The starting design was an 88-residue minibinder modelled against a bacterial molybdopterin synthase sulfur carrier subunit.

Target sequence: MTASRQVPVAAGTSITVRFRFFARYAELLGKNESSVTLKAPATVADAVRALRERVPGAQALPEHPLVALNREHVLYDRPVSDGDELALLPPLAGG

Starting binder: GPGIVLPVDEYEAASAIKGKDGKSYLAVARKLDDEAKYVVFLAENGEYRKITREELEEKIKEFEKTLSEDDKEHLEVLKPILEKYVNQ

Predicted complex (target, then binder):
Amino acid sequence: MTASRQVPVAAGTSITVRFRFFARYAELLGKNESSVTLKAPATVADAVRALRERVPGAQALPEHPLVALNREHVLYDRPVSDGDELALLPPLAGG
Amino acid sequence: GPGIVLPVDEYEAASAIKGKDGKSYLAVARKLDDEAKYVVFLAENGEYRKITREELEEKIKEFEKTLSEDDKEHLEVLKPILEKYVNQ
């Protein structure tokens, strides 16, 4: 075993992206959080697609919900890293 | 109730938060043909308008006083997005 070998994050590495849900998205999915595992390199688009394909009920989510990555609004081509948190913000909350 | 209807056909509501009075919304809207274009609207009494940063901050304080804890958490995540796209 080589103690110093590292798997580069860029290619082939398994990363985990976490999701937070609010309002109607949380109601739709029956939970406030979920996660997906992806192979690097991956973008927000890849993470949302994985969510919609793998998490029960998530197929009803739109293809491009508004996304905050670690509380910053981002576009769908933004790279994601292991441990990133994506908040999905639905069209309407409050009241 | 139905979702928010914006006054301009070239934008769709990406996310909005409704005040407790049921008549006021703060919204970030995305341009239909350009995913990189966002604007912030205040909707009150059936009318939509862009707002200044000062007005946005006042409305956020109003909403924080009356929203449920879950909706306050949503507002906290939405707030930096509203601030990013509000007219200065």

The binder's first strand ran along the target's C-terminal tail, with A16 and K18 making backbone hydrogen bonds to target P91, A93 and G95. Its second helix laid H74 and V77 against a patch formed by target F22, L89 and P90, while E73 formed a salt bridge with target R20. Binder Y38, I81 and Y85 gathered around target H73.

All structures and binding effects here came from computer models, and none was measured. Each step was compared with the parent, meaning the best design up to that point. Substitutions always refer to the binder.

## Step 1: A16N+I17M+L78E

As far as predicted binding went, A16N+I17M+L78E was strongly detrimental. The variant had no reliable pose. In the parent, A16 paired with the backbone of target P91 and A93, I17 grazed the tail, and L78 lay at the edge of target L89. A larger residue in the paired strand or a charge beside that leucine could each have caused the trouble.

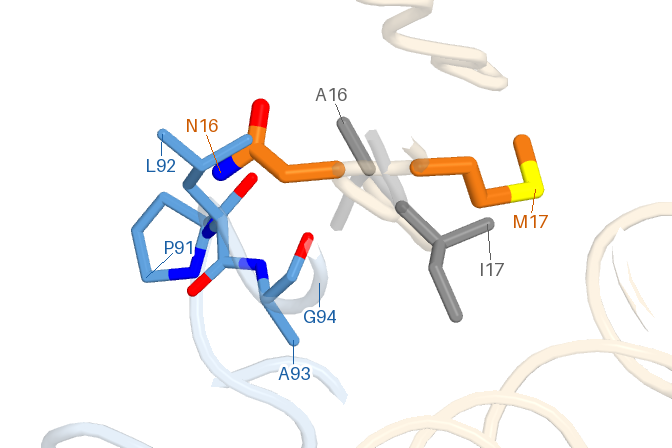
A16N and I17M are laid onto the parent's pose near target P91, L92, A93 and G94, with old side chains gray, new ones orange and target residues blue. Each close-up shows one of several predicted models, with close polar atoms joined by dashes; a bond that most other predictions lack is treated as absent in the text.

## Step 2: A14I+I81Q

A14I+I81Q versus the parent gave the parent a large advantage in predicted binding. A14 had rested against target L66 and I81 against target H73, but the variant could not be placed with confidence. Branched isoleucine may have crowded a site suited to a methyl group, or glutamine may have been too polar for the helix face.

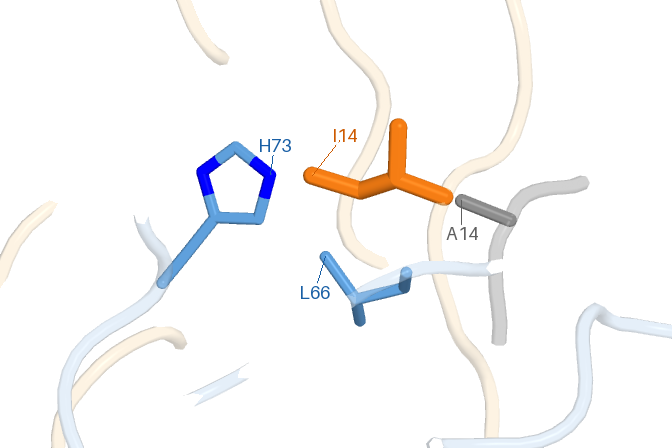
A14I is shown with target L66 and H73.

## Step 3: K20R+D71A+H74F

With K20R+D71A+H74F applied, binding was predicted to be greatly reduced, and no dependable pose emerged. Alanine could not keep the hydrogen bond from D71 to the backbone of target G94. H74 had sat among target F22, P90 and A93, whereas K20 had no consistent contact. The effects of the three changes could not be separated.

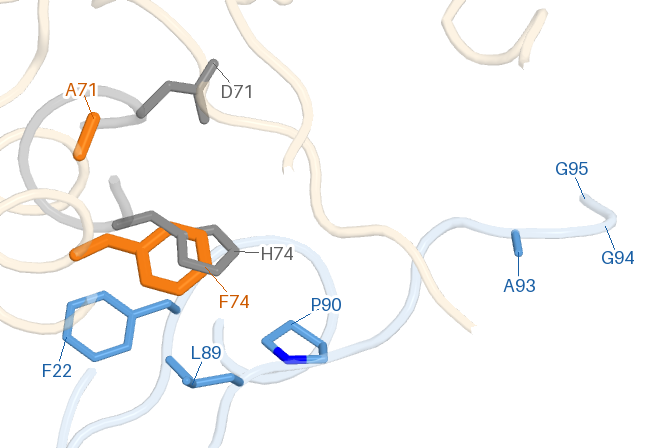
H74F and D71A are shown with target F22, L89, P90, A93, G94 and G95.

## Step 4: Y25Q+R30W

Predicted affinity for the Y25Q+R30W variant fell sharply, and its placement was uncertain. On the second strand, Y25 had covered target L92, while R30 only brushed target H64 and L66. Losing that cover or forcing a bulky indole into the rim might explain the drop.

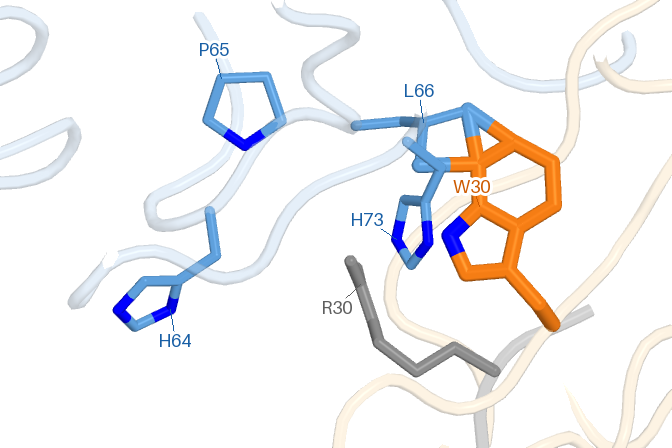
R30W is shown with target H64, P65, L66 and H73.

## Step 5: A14S+K84Q

Binding-wise, the A14S+K84Q variant was predicted to be impaired. It also lacked a trustworthy pose. K84 had hardly reached target H73, which made the new hydroxyl beside target L66 the likelier suspect. Together with step 2, this hinted that binder position 14 needed to be both small and nonpolar, although neither step changed it alone.

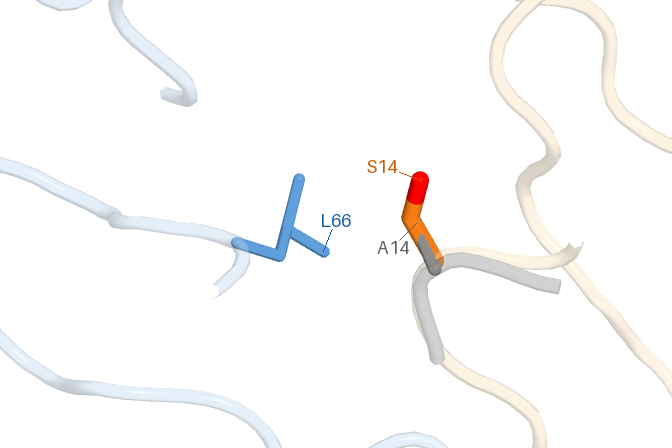
A14S is shown beside target L66.

## Step 6: A36G+E73D+P80T

For modelled binding, A36G+E73D+P80T was highly detrimental, leaving no clear pose. A36 and P80 had been marginal contacts near target L75 and R71, but E73 had both paired with target R20 and leaned on target F22. Aspartate keeps the charge with one methylene less, so it may have fallen short of both partners.

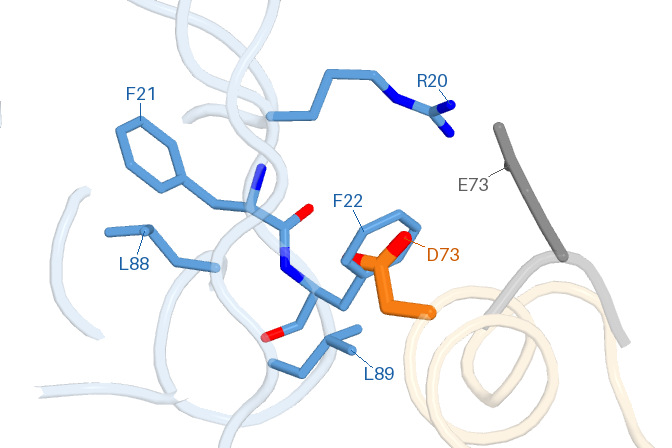
E73D is laid onto the parent's pose near target R20, F21, F22, L88 and L89.

## Step 7: S15A+H74Y

Against the parent, S15A+H74Y held a large advantage in predicted binding. A15 stayed against target L89 but gave up serine's hydrogen bond to the backbone of target P90. Y74 now bonded to that backbone, kept the histidine's packing and also reached target L89.

Binder A16 gained a backbone bond to target P90 and binder L78 settled against target L89, although D71 lost its bond to target G94. The larger ring and less polar strand probably suited this hydrophobic patch. Both substitutions were carried forward.

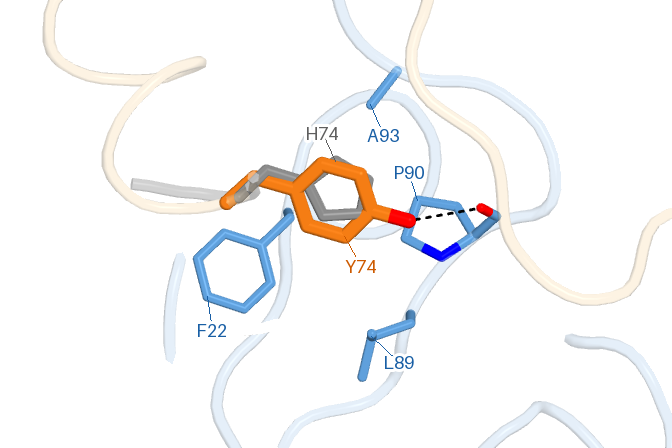
H74Y is shown with target F22, L89, P90 and A93.

## Step 8: I4T+A15S

With I4T+A15S applied, modelled binding was much reduced. I4, in the N-terminal loop, had lain against target P91 and L92, and threonine kept no regular contact. S15 recovered its hydrogen bond to target P90 but stopped packing against target L89, and A16 lost its own bond to that proline. The restored serine bond apparently did not make up for the lost nonpolar contact.

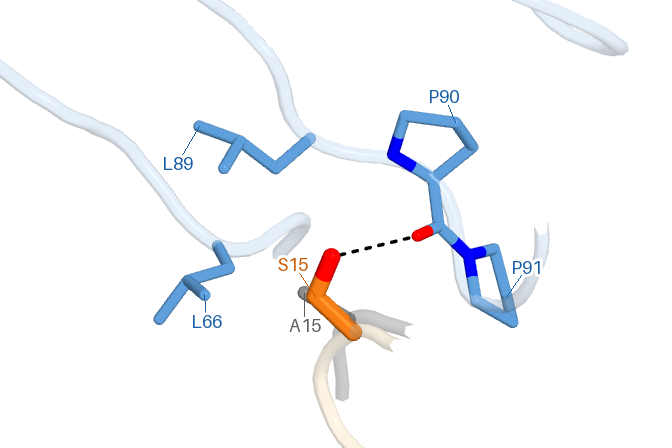
A15S is shown with target L66, L89, P90 and P91.

## Step 9: E73S+Y74F

Predicted affinity for the E73S+Y74F variant dropped steeply, with no convincing pose. Serine could not reproduce the salt bridge to target R20, and phenylalanine lacked the hydroxyl that had bonded to target P90. Either loss could have mattered, though this was another setback involving a shorter residue at binder position 73.

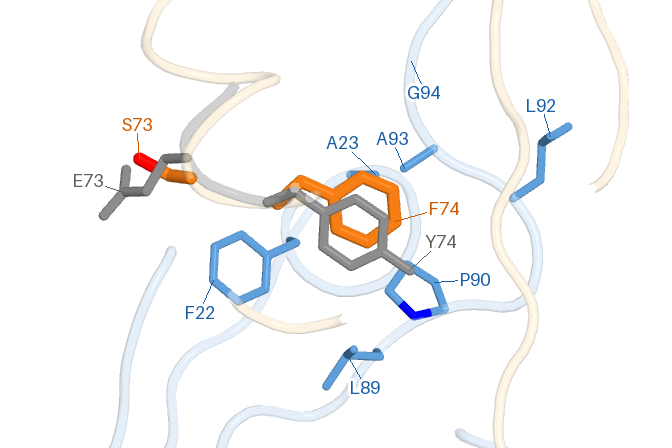
Y74F and E73S are laid onto the parent's pose near target F22, A23, L89, P90, L92, A93 and G94.

## Step 10: A13I+L32K+Y74F

Binding-wise, the A13I+L32K+Y74F variant was predicted to be improved. I13 packed against target P91, which alanine had only grazed, while position 32 stayed out of the interface. F74 lost the hydrogen bond but kept all the tyrosine's packing partners. Binder I81 reached target L89, D71 regained its bond to target G94, and A16 lost its bond to target P90.

The tyrosine hydroxyl was therefore dispensable here, which pointed to E73S as the likelier problem in step 9. It also suggested that phenylalanine alone did not explain step 3. This variant became the parent.

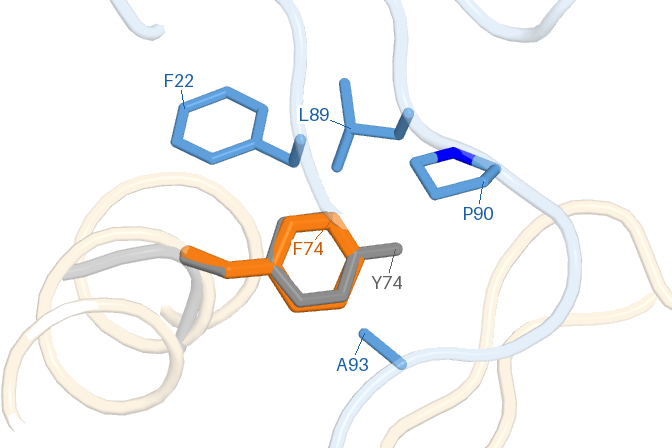
Y74F is shown with target F22, L89, P90 and A93.

## Step 11: K18R+F74D+L78M

K18R+F74D+L78M was computed to be severely detrimental to binding, and the variant had no well-defined pose. K18 had held target A93 and G95 through its backbone, which arginine could in principle also do, and methionine kept a nonpolar group available for target L89. F74D was the most plausible cause, since it replaced a ring with a short, charged side chain amid target F22, L89, P90 and A93.

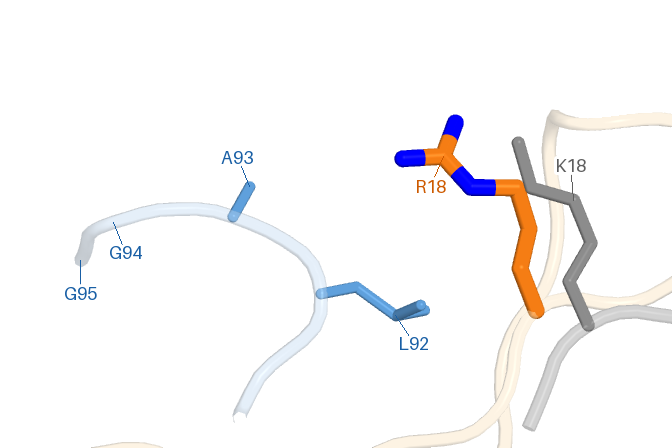
K18R is shown with target L92, A93, G94 and G95.

## Step 12: I17Y+Y25I+L78F

Between I17Y+Y25I+L78F and the parent, the predicted binding advantage went to the variant. Y17 lay against target A93 and G94, which isoleucine had scarcely touched, and a flat ring is a reasonable partner for such exposed backbone. F78 kept the contact with target L89. Position 25 had no stable contact before or after.

Binder K20 gained a hydrogen bond to the backbone of target G95, E76 formed a salt bridge with target R71, and V77 reached target A87. In exchange, D71 let go of target G94 and F74 of target P90. All three substitutions were kept.

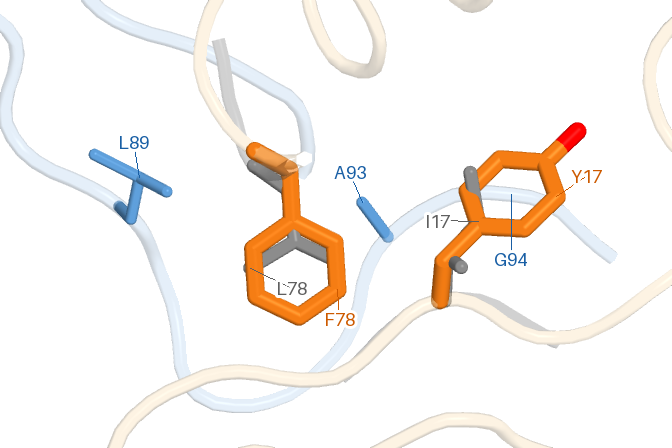
I17Y and L78F are shown with target L89, A93 and G94.

## Step 13: K18P+I25Y+F74Y

With K18P+I25Y+F74Y applied, binding was expected to be far weaker. P18 and Y25 both touched target L92, but the backbone bonds from position 18 to target A93 and G95 disappeared. A16 and Y17 also lost hold of target A93, and Y74 traded that residue for target P90.

Proline has no amide hydrogen to donate and fits poorly in a paired strand. Since both tyrosines had been present in earlier parents, K18P most likely unzipped the tail.

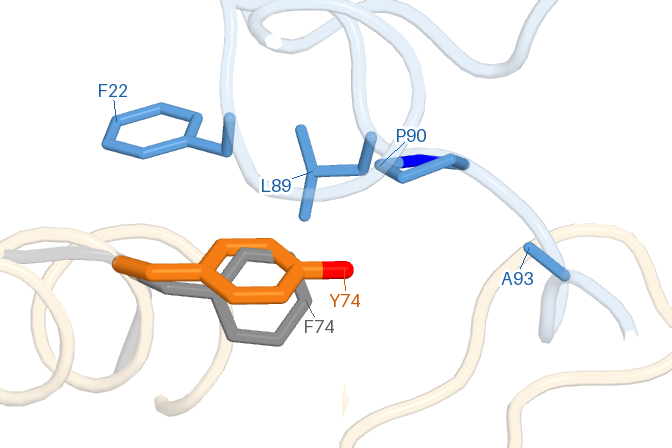
F74Y is shown with target F22, L89, P90 and A93.

## Step 14: I13A+Y17F+F78L

Predicted affinity for the I13A+Y17F+F78L variant went down. A13 barely reached target P91, while F17 and L78 kept their predecessors' partners. On the helix, V77 lost target A87 and I81 lost target L89, although F74 regained target P90. Smaller side chains seemed to loosen the fit, consistent with the gains in steps 10 and 12.

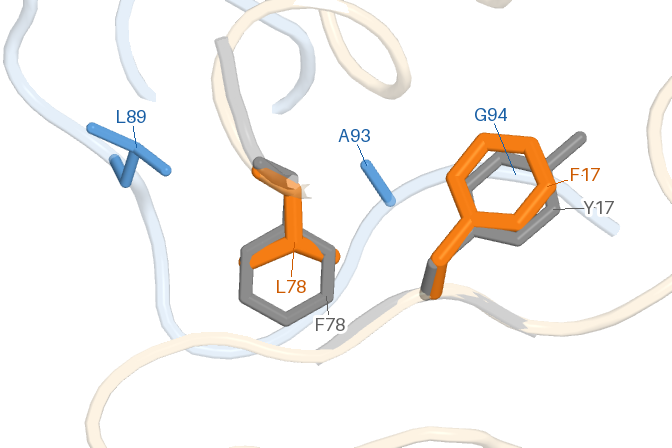
Y17F and F78L are shown with target L89, A93 and G94.

## Step 15: Y17F+D71S+K84E

In predicted binding, the Y17F+D71S+K84E variant was impaired. F17 still covered target A93 and G94, and binder positions 71 and 84 remained peripheral, so the local contacts explained little. Elsewhere, K20 lost its bond to target G95, and V77 and I81 lost the same contacts as in step 14. Both steps included Y17F, so the hydroxyl may have helped indirectly.

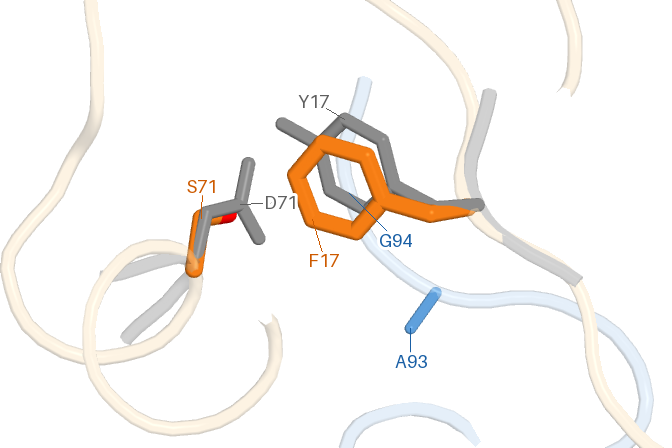
Y17F and D71S are shown with target A93 and G94.

## Step 16: K20R+F74M+E76K

As far as computed binding went, K20R+F74M+E76K was detrimental. R20 on the binder failed to keep lysine's bond to target G95. K76 lost the salt bridge and put a positive charge near target R71. M74 retained the ring's partners, but I13 slipped off target P91 and I81 off target L89. The lost polar links offered the simplest explanation, though methionine may have contributed.

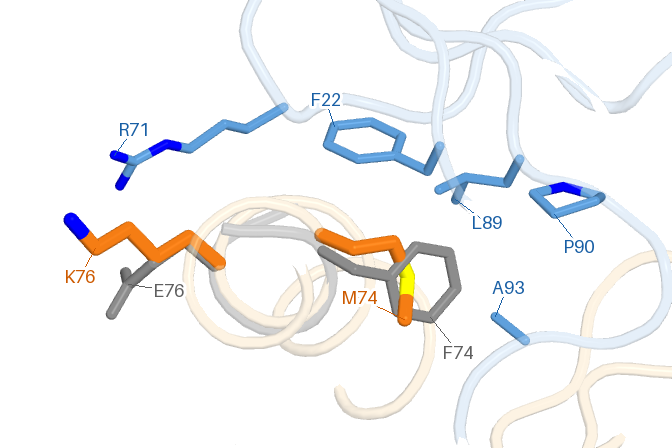
F74M and E76K are shown with target F22, R71, L89, P90 and A93.

## What the predictions favored

The best design overall came from step 12 and carried A13I+S15A+I17Y+Y25I+L32K+H74F+L78F. It had a confidently modelled interface and was predicted to bind far better than the start.

Final binder: GPGIVLPVDEYEIAAAYKGKDGKSILAVARKKDDEAKYVVFLAENGEYRKITREELEEKIKEFEKTLSEDDKEFLEVFKPILEKYVNQ

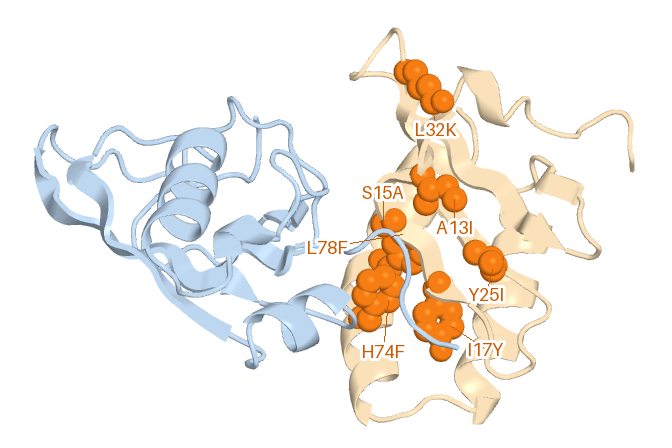
The whole final complex is shown with the target pale blue, the binder pale orange and the side chains that differ from the start as orange spheres.

The predictions favored a binder strand paired with the target's tail through the backbones of A16 and K18. Around these, they preferred isoleucine at 13 against target P91, alanines at 14 and 15 against target L66 and L89, and tyrosine at 17 over target A93 and G94, with K20 bonding to target G95.

On the helix, they favored an aromatic ring at 74 against target F22 and L89, backed by nonpolar V77, F78 and I81. Glutamates at 73 and 76 matched target R20 and R71. Binder Y38 and Y85 flanked target H73 but were never varied.

Most substitutions came in groups, so individual preferences remained inferences. With that caveat, the models argued against proline in the paired strand, bulk or polarity at 14, charge in the hydrophobic patch at 74 or 78, a shorter residue at 73, and a positive charge at 76.